# Mutations in a minibinder against a DUF3124 domain-containing protein

The target was a DUF3124 domain-containing protein from Algoriphagus.

Target sequence: MIGKMITSPQKAIIGVFLLFSLSACSKEGIQVELAEIKNNLVLFAVENHTDQDIYSIEFEITYYSTDKSLLKIDTVAYSKTTDVSGNIFPFVKVGEETTITYSMPQETSSASARVLEFKTE

Starting binder sequence: GSSQYYFSEHFQFYADRYFEVYRRIKRRGASAADVRRREEAKAIMRELYRRGESEKPVETFFN

Predicted complex (target, then binder):
């Protein structure tokens, strides 16, 4: 039989923790944020909060005008880099941040990006 | 309407390296190594522009 104390502060704290944990853990573990708009470029900061190096990744970039009108949606992809010696470099190592840069349509006031998919090998 | 500037994937890689250092310098100030990395990336971007891998010269992006 469930008592009157089910709504105790402990349950509320656990509920808040679970929601925060789900929000952090249920995301792809890769965070992408607009860092700056400069000289017709958008600069995104990409943080790898997964437990593995990311070797390929695909983003959807959305550009907005001043009034929040949609200007354009682009799909862009990155893959691993191979040097002349055949060494393979990931897009971003575990626990690290990288910057990605794209030209933007004229009249762009803001932009966002989201991860469509990524591969750890 | 206006179009976006064309960048090759190769040019974009060095633009990414340039702006990563730019952001680090802006947040924390420049070390000598940071200045060298920034200028190396810029020099490569200029060479790639000469080869047609960017529609605009690098100065367009660095004001």
């Amino acid at each position: 039989m469930i008592g009157k104390m089910i709504t105790s502060p402990q349950k509320a704290i656990i509920g808040v923790f679970l929601l925060f944990s789900l929000s952090a853990c249920s995301k792809e573990g890769i965070q992408v944020e607009l860092a700056e708009i400069k000289n017709n470029l958008v600069l995104f900061a990409v943080e790898n909060h997964t437990d593995q190096d990311i070797y390929s990744i695909e983003f959807e970039i959305t550009y907005y005008s001043t009034d929040k009108s949609l200007l354009k949606i682009d799909t862009v992809a990155y893959s691993k880099t191979t040097d002349v010696s055949g060494n393979i470099f990931p897009f971003v190592k575990v626990g690290e941040e990288t910057t990605i840069t794209y030209s933007m349509p004229q009249e762009t006031s803001s932009a966002s990006a989201r991860v469509l998919e990524f591969k750890t090998e | 309407g206006s179009s976006q500037y064309y960048f090759s994937e190769h040019f974009q890689f060095y633009a990414d390296r340039y702006f990563e250092v730019y952001r680090r310098i802006k947040r924390r100030g420049a070390s000598a190594a940071d200045v060298r990395r920034r200028e190396e990336a810029k020099a490569i971007m200029r060479e790639l522009y000469r080869r047609g891998e960017s529609e605009k010269p690098v100065e367009t992006f660095f004001n």

Every structure and binding effect described here was predicted by computation rather than measured.

Trial 1. What Q12R and F19L did, in the prediction, was greatly reduce binding relative to the starting design. On the binder's first helix, Q12 had hydrogen-bonded to the backbone of target T101 and rested against Y102, while binder F19 had covered target K38, L41, L43 and T101. The variant could not be placed reliably. Leucine may have been too small to replace the aromatic ring, but its effect was not separated from that of the arginine.

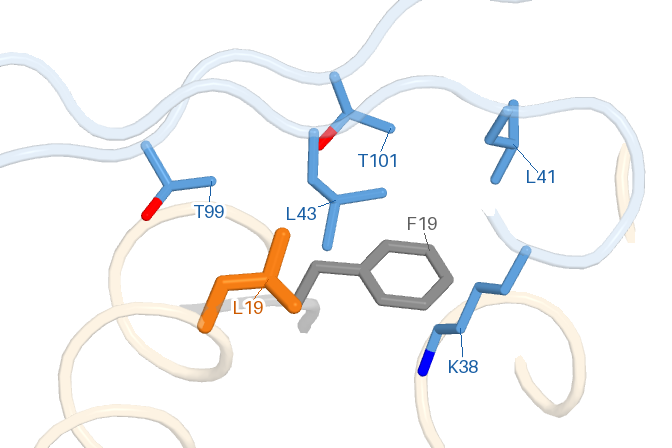
F19L beside target K38, L41, L43 and T101, with the old side chain in gray, the new one in orange and target residues in blue. In every panel, a dashed line is a polar contact in that particular model; the text counts only contacts that most of the models share.

Trial 2. Q12M with R23H was computed to be highly unfavorable. Binder R23, also on the first helix, had formed a salt bridge with target E97, hydrogen-bonded to T99 and lain against A35 and L43. Histidine is shorter and usually neutral, and methionine lacks the hydrogen-bonding amide of binder Q12. Either loss could have mattered, as no dependable complex emerged to distinguish them. The starting design remained the running best.

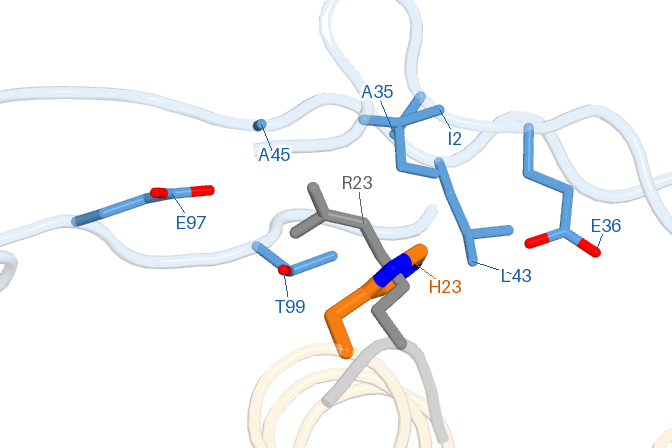
R23H near target A35, L43, E97 and T99.

Trial 3. The D16E and K56M variant was predicted to be a better binder than the running best. Binder E16 kept the aspartate's hydrogen bonds to target Y78 and the T101 backbone, lost the one to the T101 side chain, and added packing against both residues. In a binder loop, K56 had made no lasting contact, whereas M56 lay against target N40 and L41. Binder E20 also engaged target T98 and T99, although some contacts near the binder's N-terminus lapsed. Longer reach at position 16 and a nonpolar partner for target L41 were both plausible contributions. Both mutations were carried forward.

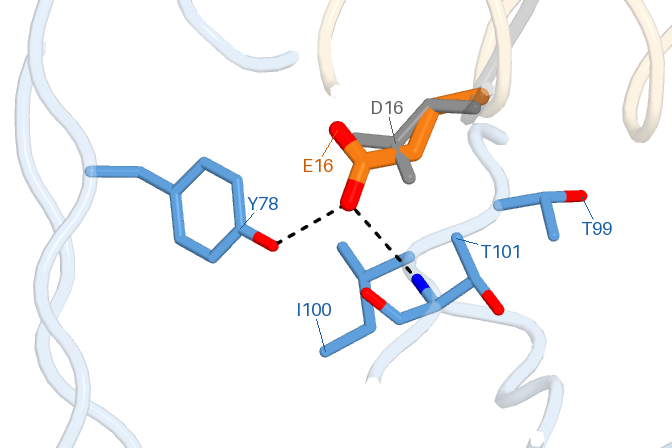
D16E with target Y78, T99, I100 and T101.

Trial 4. The model suggested that F7Y with R23I severely hindered recognition of the target. Binder F7, in the N-terminal loop, had sat against target L41 and Y102, and binder R23 had paired with target E97. No trustworthy pose was found. This second setback involving R23 suggested that its salt bridge mattered, though the hydroxyl added at position 7 might also have been poorly accommodated.

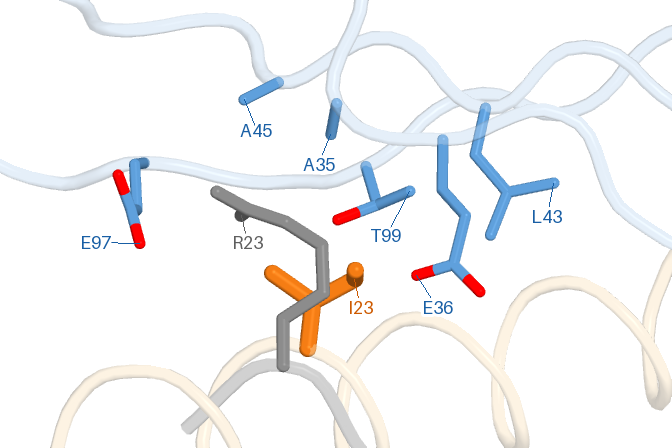
R23I among target A35, L43, A45 and E97.

Trial 5. The predicted effect of E16Y and R17S was to reduce binding sharply. Binder E16 had hydrogen-bonded to target Y78 and the T101 backbone, and its helical neighbor R17 to target T98. The variant had no well-defined position on the target. A bulky ring may have crowded the first site, or serine may have fallen short of the second.

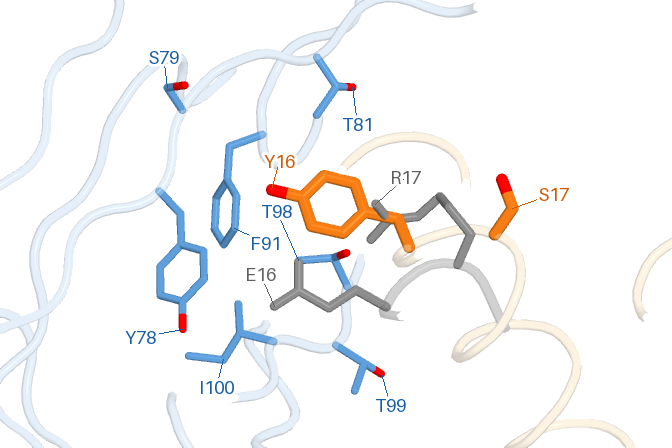
E16Y and R17S near target Y78, F91, T98 and I100.

Trial 6. F13Q with E16K was computed to be favorable. On the first helix, binder Q13 preserved the phenylalanine's contact with target T81 and added a hydrogen bond to the S79 backbone. Binder K16 stayed against target Y78 but exchanged T99, I100 and T101 for F91 and T98, hydrogen-bonding to T98 and the F91 backbone. Lysine can donate to a backbone carbonyl, as a charged glutamate cannot, which may explain the switch. Binder Q12 moved its hydrogen bonding to the backbone of target A77, and binder R17 released target T98. Both mutations entered the running best, with their separate contributions unknown.

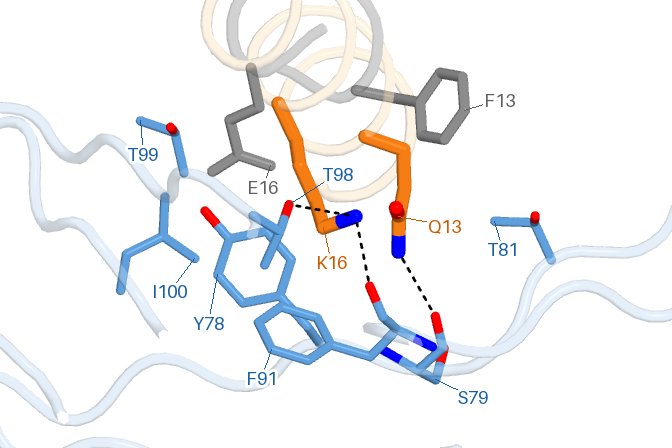
E16K and F13Q with target Y78, S79, T81, F91 and T98.

Trial 7. The K16E and E20D variant was modelled as a far worse binder than the running best. Of the lysine's partners, binder E16 retained only target Y78. One helical turn away, binder D20 kept a hydrogen bond to target T98 and added bonds to T99, but binder Q12 and Q13 lost their hold on the backbone of target A77 and S79. The new bonds apparently did not compensate for the arrangement surrendered around the lysine.

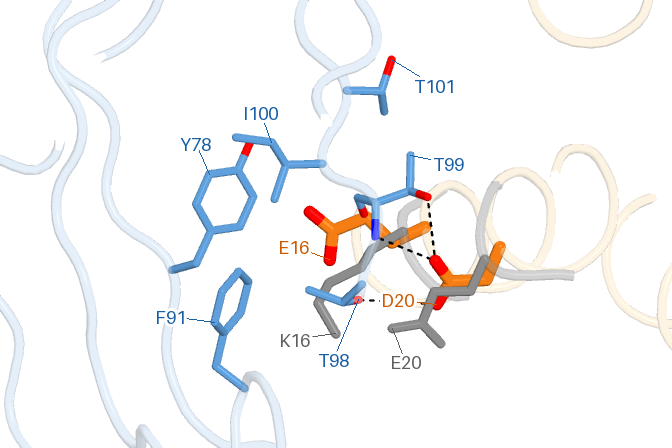
K16E and E20D beside target Y78, F91, T98 and T99.

Trial 8. The model indicated that Q4M with F19Y strongly hindered recognition. Binder Q4, in the N-terminal loop, had hydrogen-bonded to target K72, D74 and the S103 backbone; methionine merely leaned on K72. Binder Y19 kept the phenylalanine's contacts with target L43, T99 and T101 but lost L41, and the bonds to the target's A77 and S79 backbone again disappeared. Removing the polar group at position 4 was a plausible cause, though the tyrosine could not be excluded.

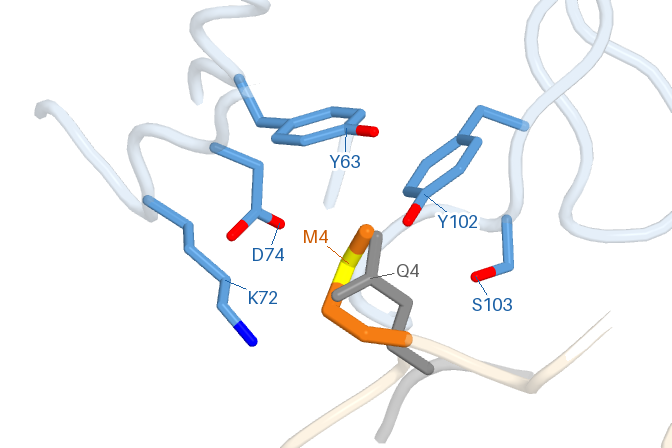
Q4M near target K72, D74 and S103, with the old binder superimposed on the new pose.

Trial 9. What K16E and Y22A did was greatly reduce predicted binding. The charge reversal removed the binder's donor to target T98 and the F91 backbone, while alanine removed a first-helix ring that had touched and hydrogen-bonded to target E36. No reliable complex was obtained. The result agreed with trial 7 in suggesting a preference for lysine over glutamate, although neither trial tested that alone.

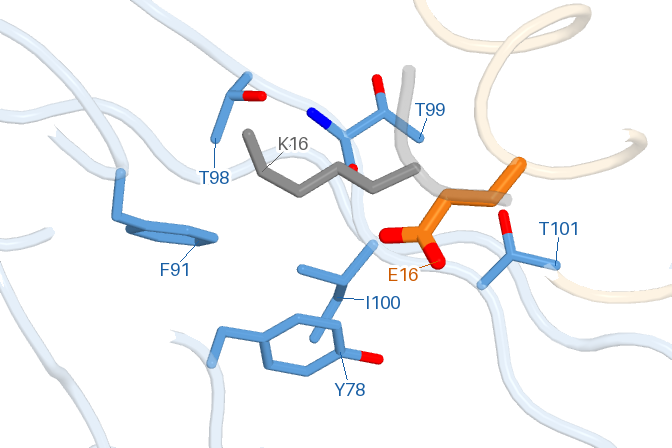
K16E near target Y78, F91, T98 and T101.

Trial 10. Q4T with Q12R was favorable in the prediction. Binder T4 gave up the glutamine's bonds to target D74 and the S103 backbone but kept the bond to K72 and the packing along S103, M104 and P105. Binder R12 retained the contacts with target A77 and Y78 and extended across V76 and Y102, a surface suited to arginine's long chain and flat end. Binder E9 gained contacts with target Y78 and the S79 backbone, and binder Y5 with target S103, while binder F19 left target L41. Both mutations were kept. Arginine's acceptance here cast suspicion on F19L in trial 1, although the surrounding sequence had since changed.

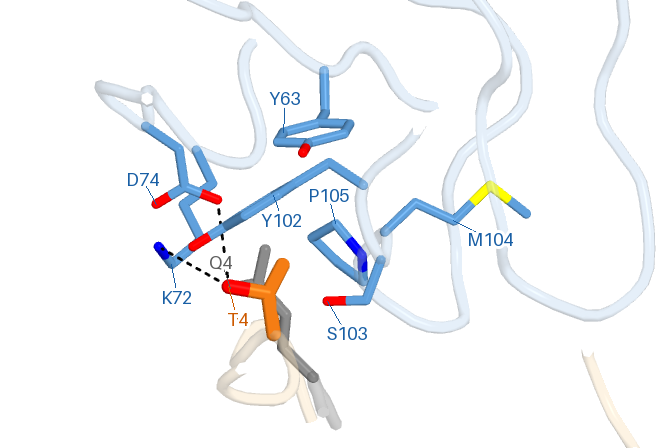
Q4T with target K72, D74, S103, M104 and P105.

Trial 11. The R12Q and K16H variant was predicted to be a worse binder than the running best. Binder Q12 still reached target A77 and Y78 but no longer V76 or Y102. Binder H16 held target F91 and T98, yet lost Y78 and the bond to the F91 backbone. New hydrogen bonds from binder Y14 and R17 to target T82, T81 and P90 seemingly failed to make up for the shorter side chains.

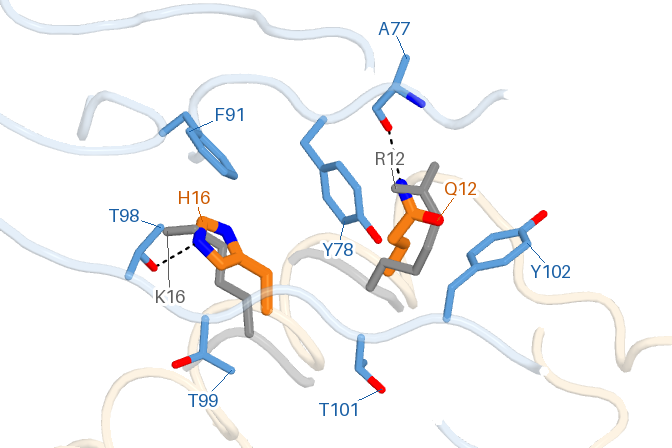
K16H and R12Q beside target A77, Y78, F91, T98 and Y102.

Trial 12. The model suggested that Y22R with M56S greatly impaired recognition. Binder Y22 had engaged target E36, and binder M56 had covered target L41. Arginine might in principle have paired with the glutamate, but no credible pose supported that idea. The loss of the aromatic ring, of the nonpolar methionine, or of both may have been responsible.

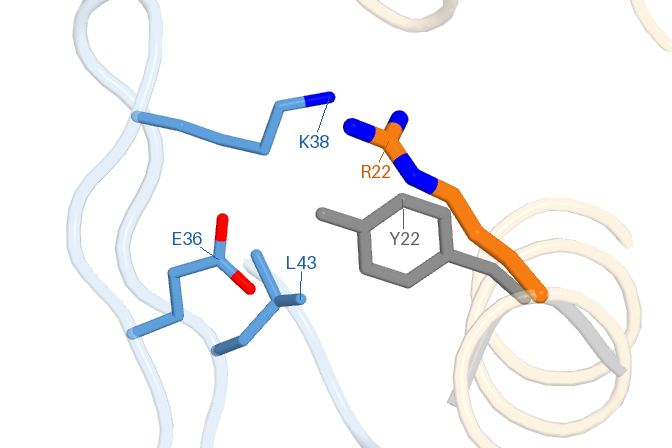
Y22R near target E36, K38 and L43, with the variant superimposed on the earlier design's pose.

Trial 13. The computed effect of E9L and R23E was a steep fall in binding. On the first helix, binder E9 had hydrogen-bonded to the side chain and backbone of target S79, which a leucine side chain cannot do. R23E put a negative charge where the binder had paired with target E97. Repulsion was a reasonable inference, but the variant's placement was too uncertain to show it.

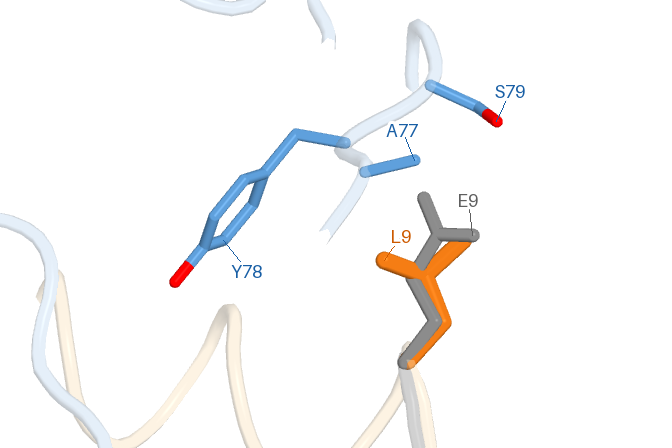
E9L beside target A77, Y78 and S79, with the variant overlaid on the earlier design's pose.

Trial 14. Q13E with F61Q was predicted to be highly unfavorable. Binder E13 lost the bond to the target's S79 backbone and only grazed T81, perhaps because glutamate lacks the amide donor. On the third helix, binder Q61 still touched target L41, as the phenylalanine had, and bonded through its backbone to target K38. The binder as a whole shifted, however, and its E9 left target Y78, so the damage could not be assigned to one site.

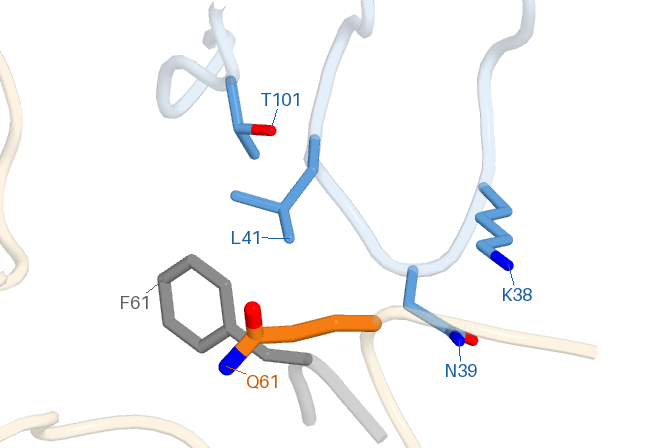
F61Q with target K38, N39, L41 and T101.

Trial 15. The E9D and K16N variant was computed to be a much worse binder than the running best. Both side chains became shorter. Binder D9 made no persistent contact, and binder N16 traded target Y78, F91 and T98 for T99, I100 and the T101 backbone. Binder F7, R12 and Q13 also lost contacts. Since aspartate preserved the charge, contact from position 9 appeared to depend on reach.

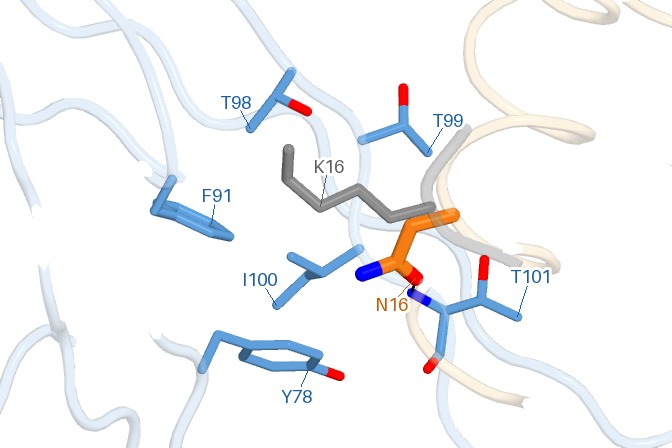
K16N among target Y78, F91, T98, T99, I100 and T101.

Trial 16. The model suggested that R12Q with E20T had little effect on recognition. Binder Q12 again lacked the arginine's contacts with target V76 and Y102, and binder E9 lost part of its hold on target Y78 and S79. Binder T20 kept a hydrogen bond to target T98 and added one to the T99 backbone, while binder F19 regained target L41. Gains may have balanced losses, or the arginine may have contributed only modestly. Neither mutation was adopted.

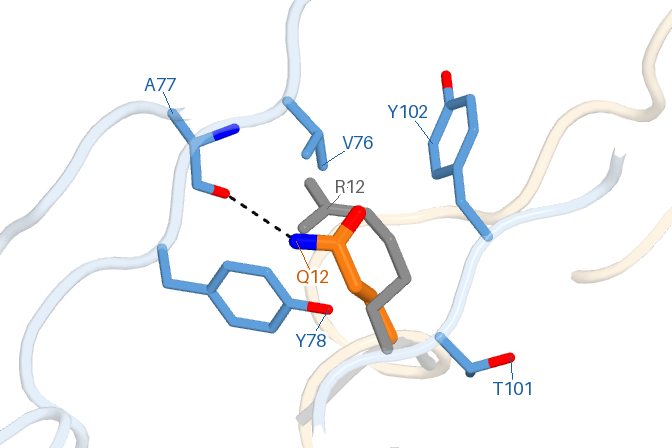
R12Q near target V76, A77, Y78 and Y102.

Trial 17. What T4Q and N63Q did was leave predicted binding about as it was. Binder Q4 recovered its bonds to target D74 and the S103 backbone but lost P105, and binder Y5 no longer packed against target S103. At the binder's C-terminus, Q63 kept the asparagine's backbone bond to target K38 but not to N39. Either polar residue thus seemed acceptable at position 4, hinting that Q12R had mattered more in trial 10. The running best was unchanged.

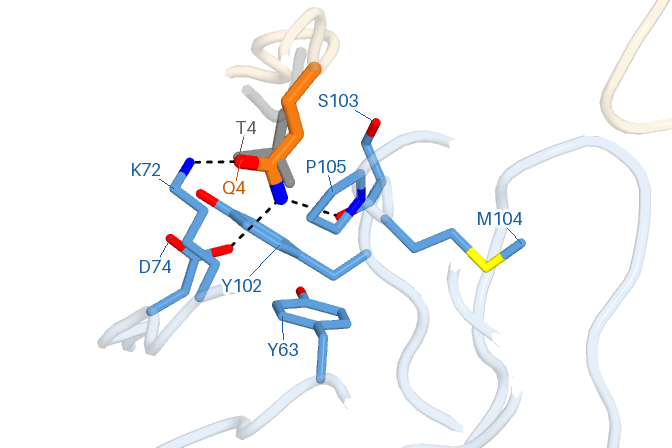
T4Q beside target K72, D74, S103 and P105.

Trial 18. R12K with K16N was modelled as strongly unfavorable. Binder K12 preserved the charge and the contacts with target A77 and Y78 but missed V76 and Y102. Binder N16 again turned from target F91 and T98 toward T99, I100 and T101, and binder Q13 lost its bond to target S79. Because similar losses at position 12 had been tolerated in trial 16, the asparagine was the likelier cause.

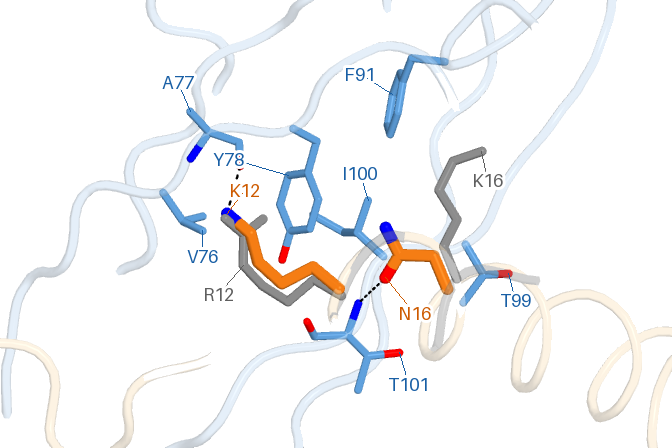
K16N and R12K with target V76, A77, Y78, F91 and T101.

Trial 19. The E9D and Q13A variant was predicted to bind less well than the running best. Binder D9 again failed to hold the target, and binder A13 only brushed target T81. The hydrogen bonds from both positions to target S79 were gone while the other contacts persisted, which pointed to that target loop as a useful attachment site.

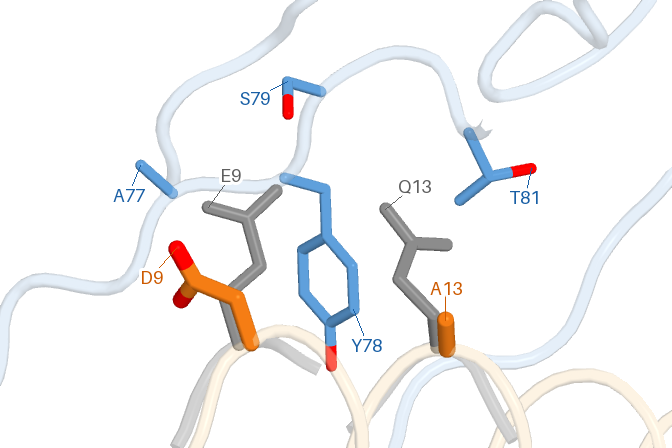
E9D and Q13A near target A77, Y78, S79 and T81.

The best design overall came from trial 10. It differed from the start by Q4T, Q12R, F13Q, D16K and K56M, had a confidently modelled interface, and was predicted to bind far better.

Final binder sequence: GSSTYYFSEHFRQYAKRYFEVYRRIKRRGASAADVRRREEAKAIMRELYRRGESEMPVETFFN

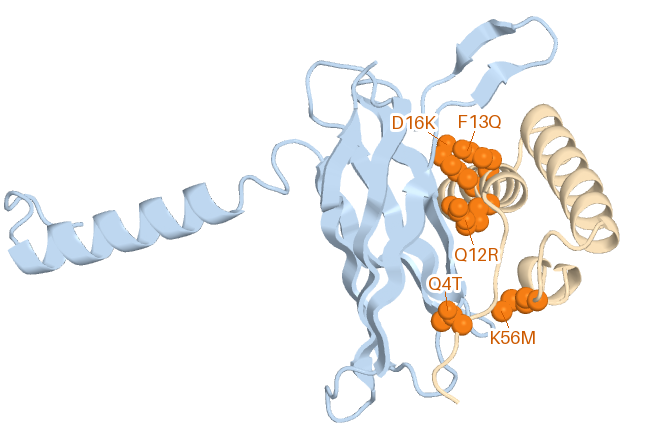
The whole final complex, with the target in pale blue, the binder in pale orange and side chains that differ from the start as orange spheres.

The predictions favored a first helix with long polar side chains reaching the target's Y78 and nearby loops. On the binder, this meant glutamate at 9 and glutamine at 13 for target S79, arginine at 12 across target V76, Y78 and Y102, and lysine at 16 for target F91 and T98. Farther along, they favored keeping binder F19 against target L43, T99 and T101, and binder Y22 and R23 opposite the acidic target residues E36 and E97. Binder K26 and R27 formed salt bridges with the same acids but were never varied.

Outside that helix, the favored design surrounded target L41 with the binder's nonpolar F7, M56 and F61, and offered target K72 a polar partner at position 4, either threonine or glutamine. Glutamine at 12 was tolerated alongside threonine at 20, as was glutamine at 63 alongside glutamine at 4.

Variants fared worse in the predictions when they shortened position 9, removed the amide at 13, replaced the lysine at 16 or the arginine at 23, altered the aromatic residues at 19 or 22, or made the side chains around target L41 more polar. Every trial changed two residues, so these preferences remained inferences, best supported at binder positions 9, 16 and 23, where different pairings pointed the same way.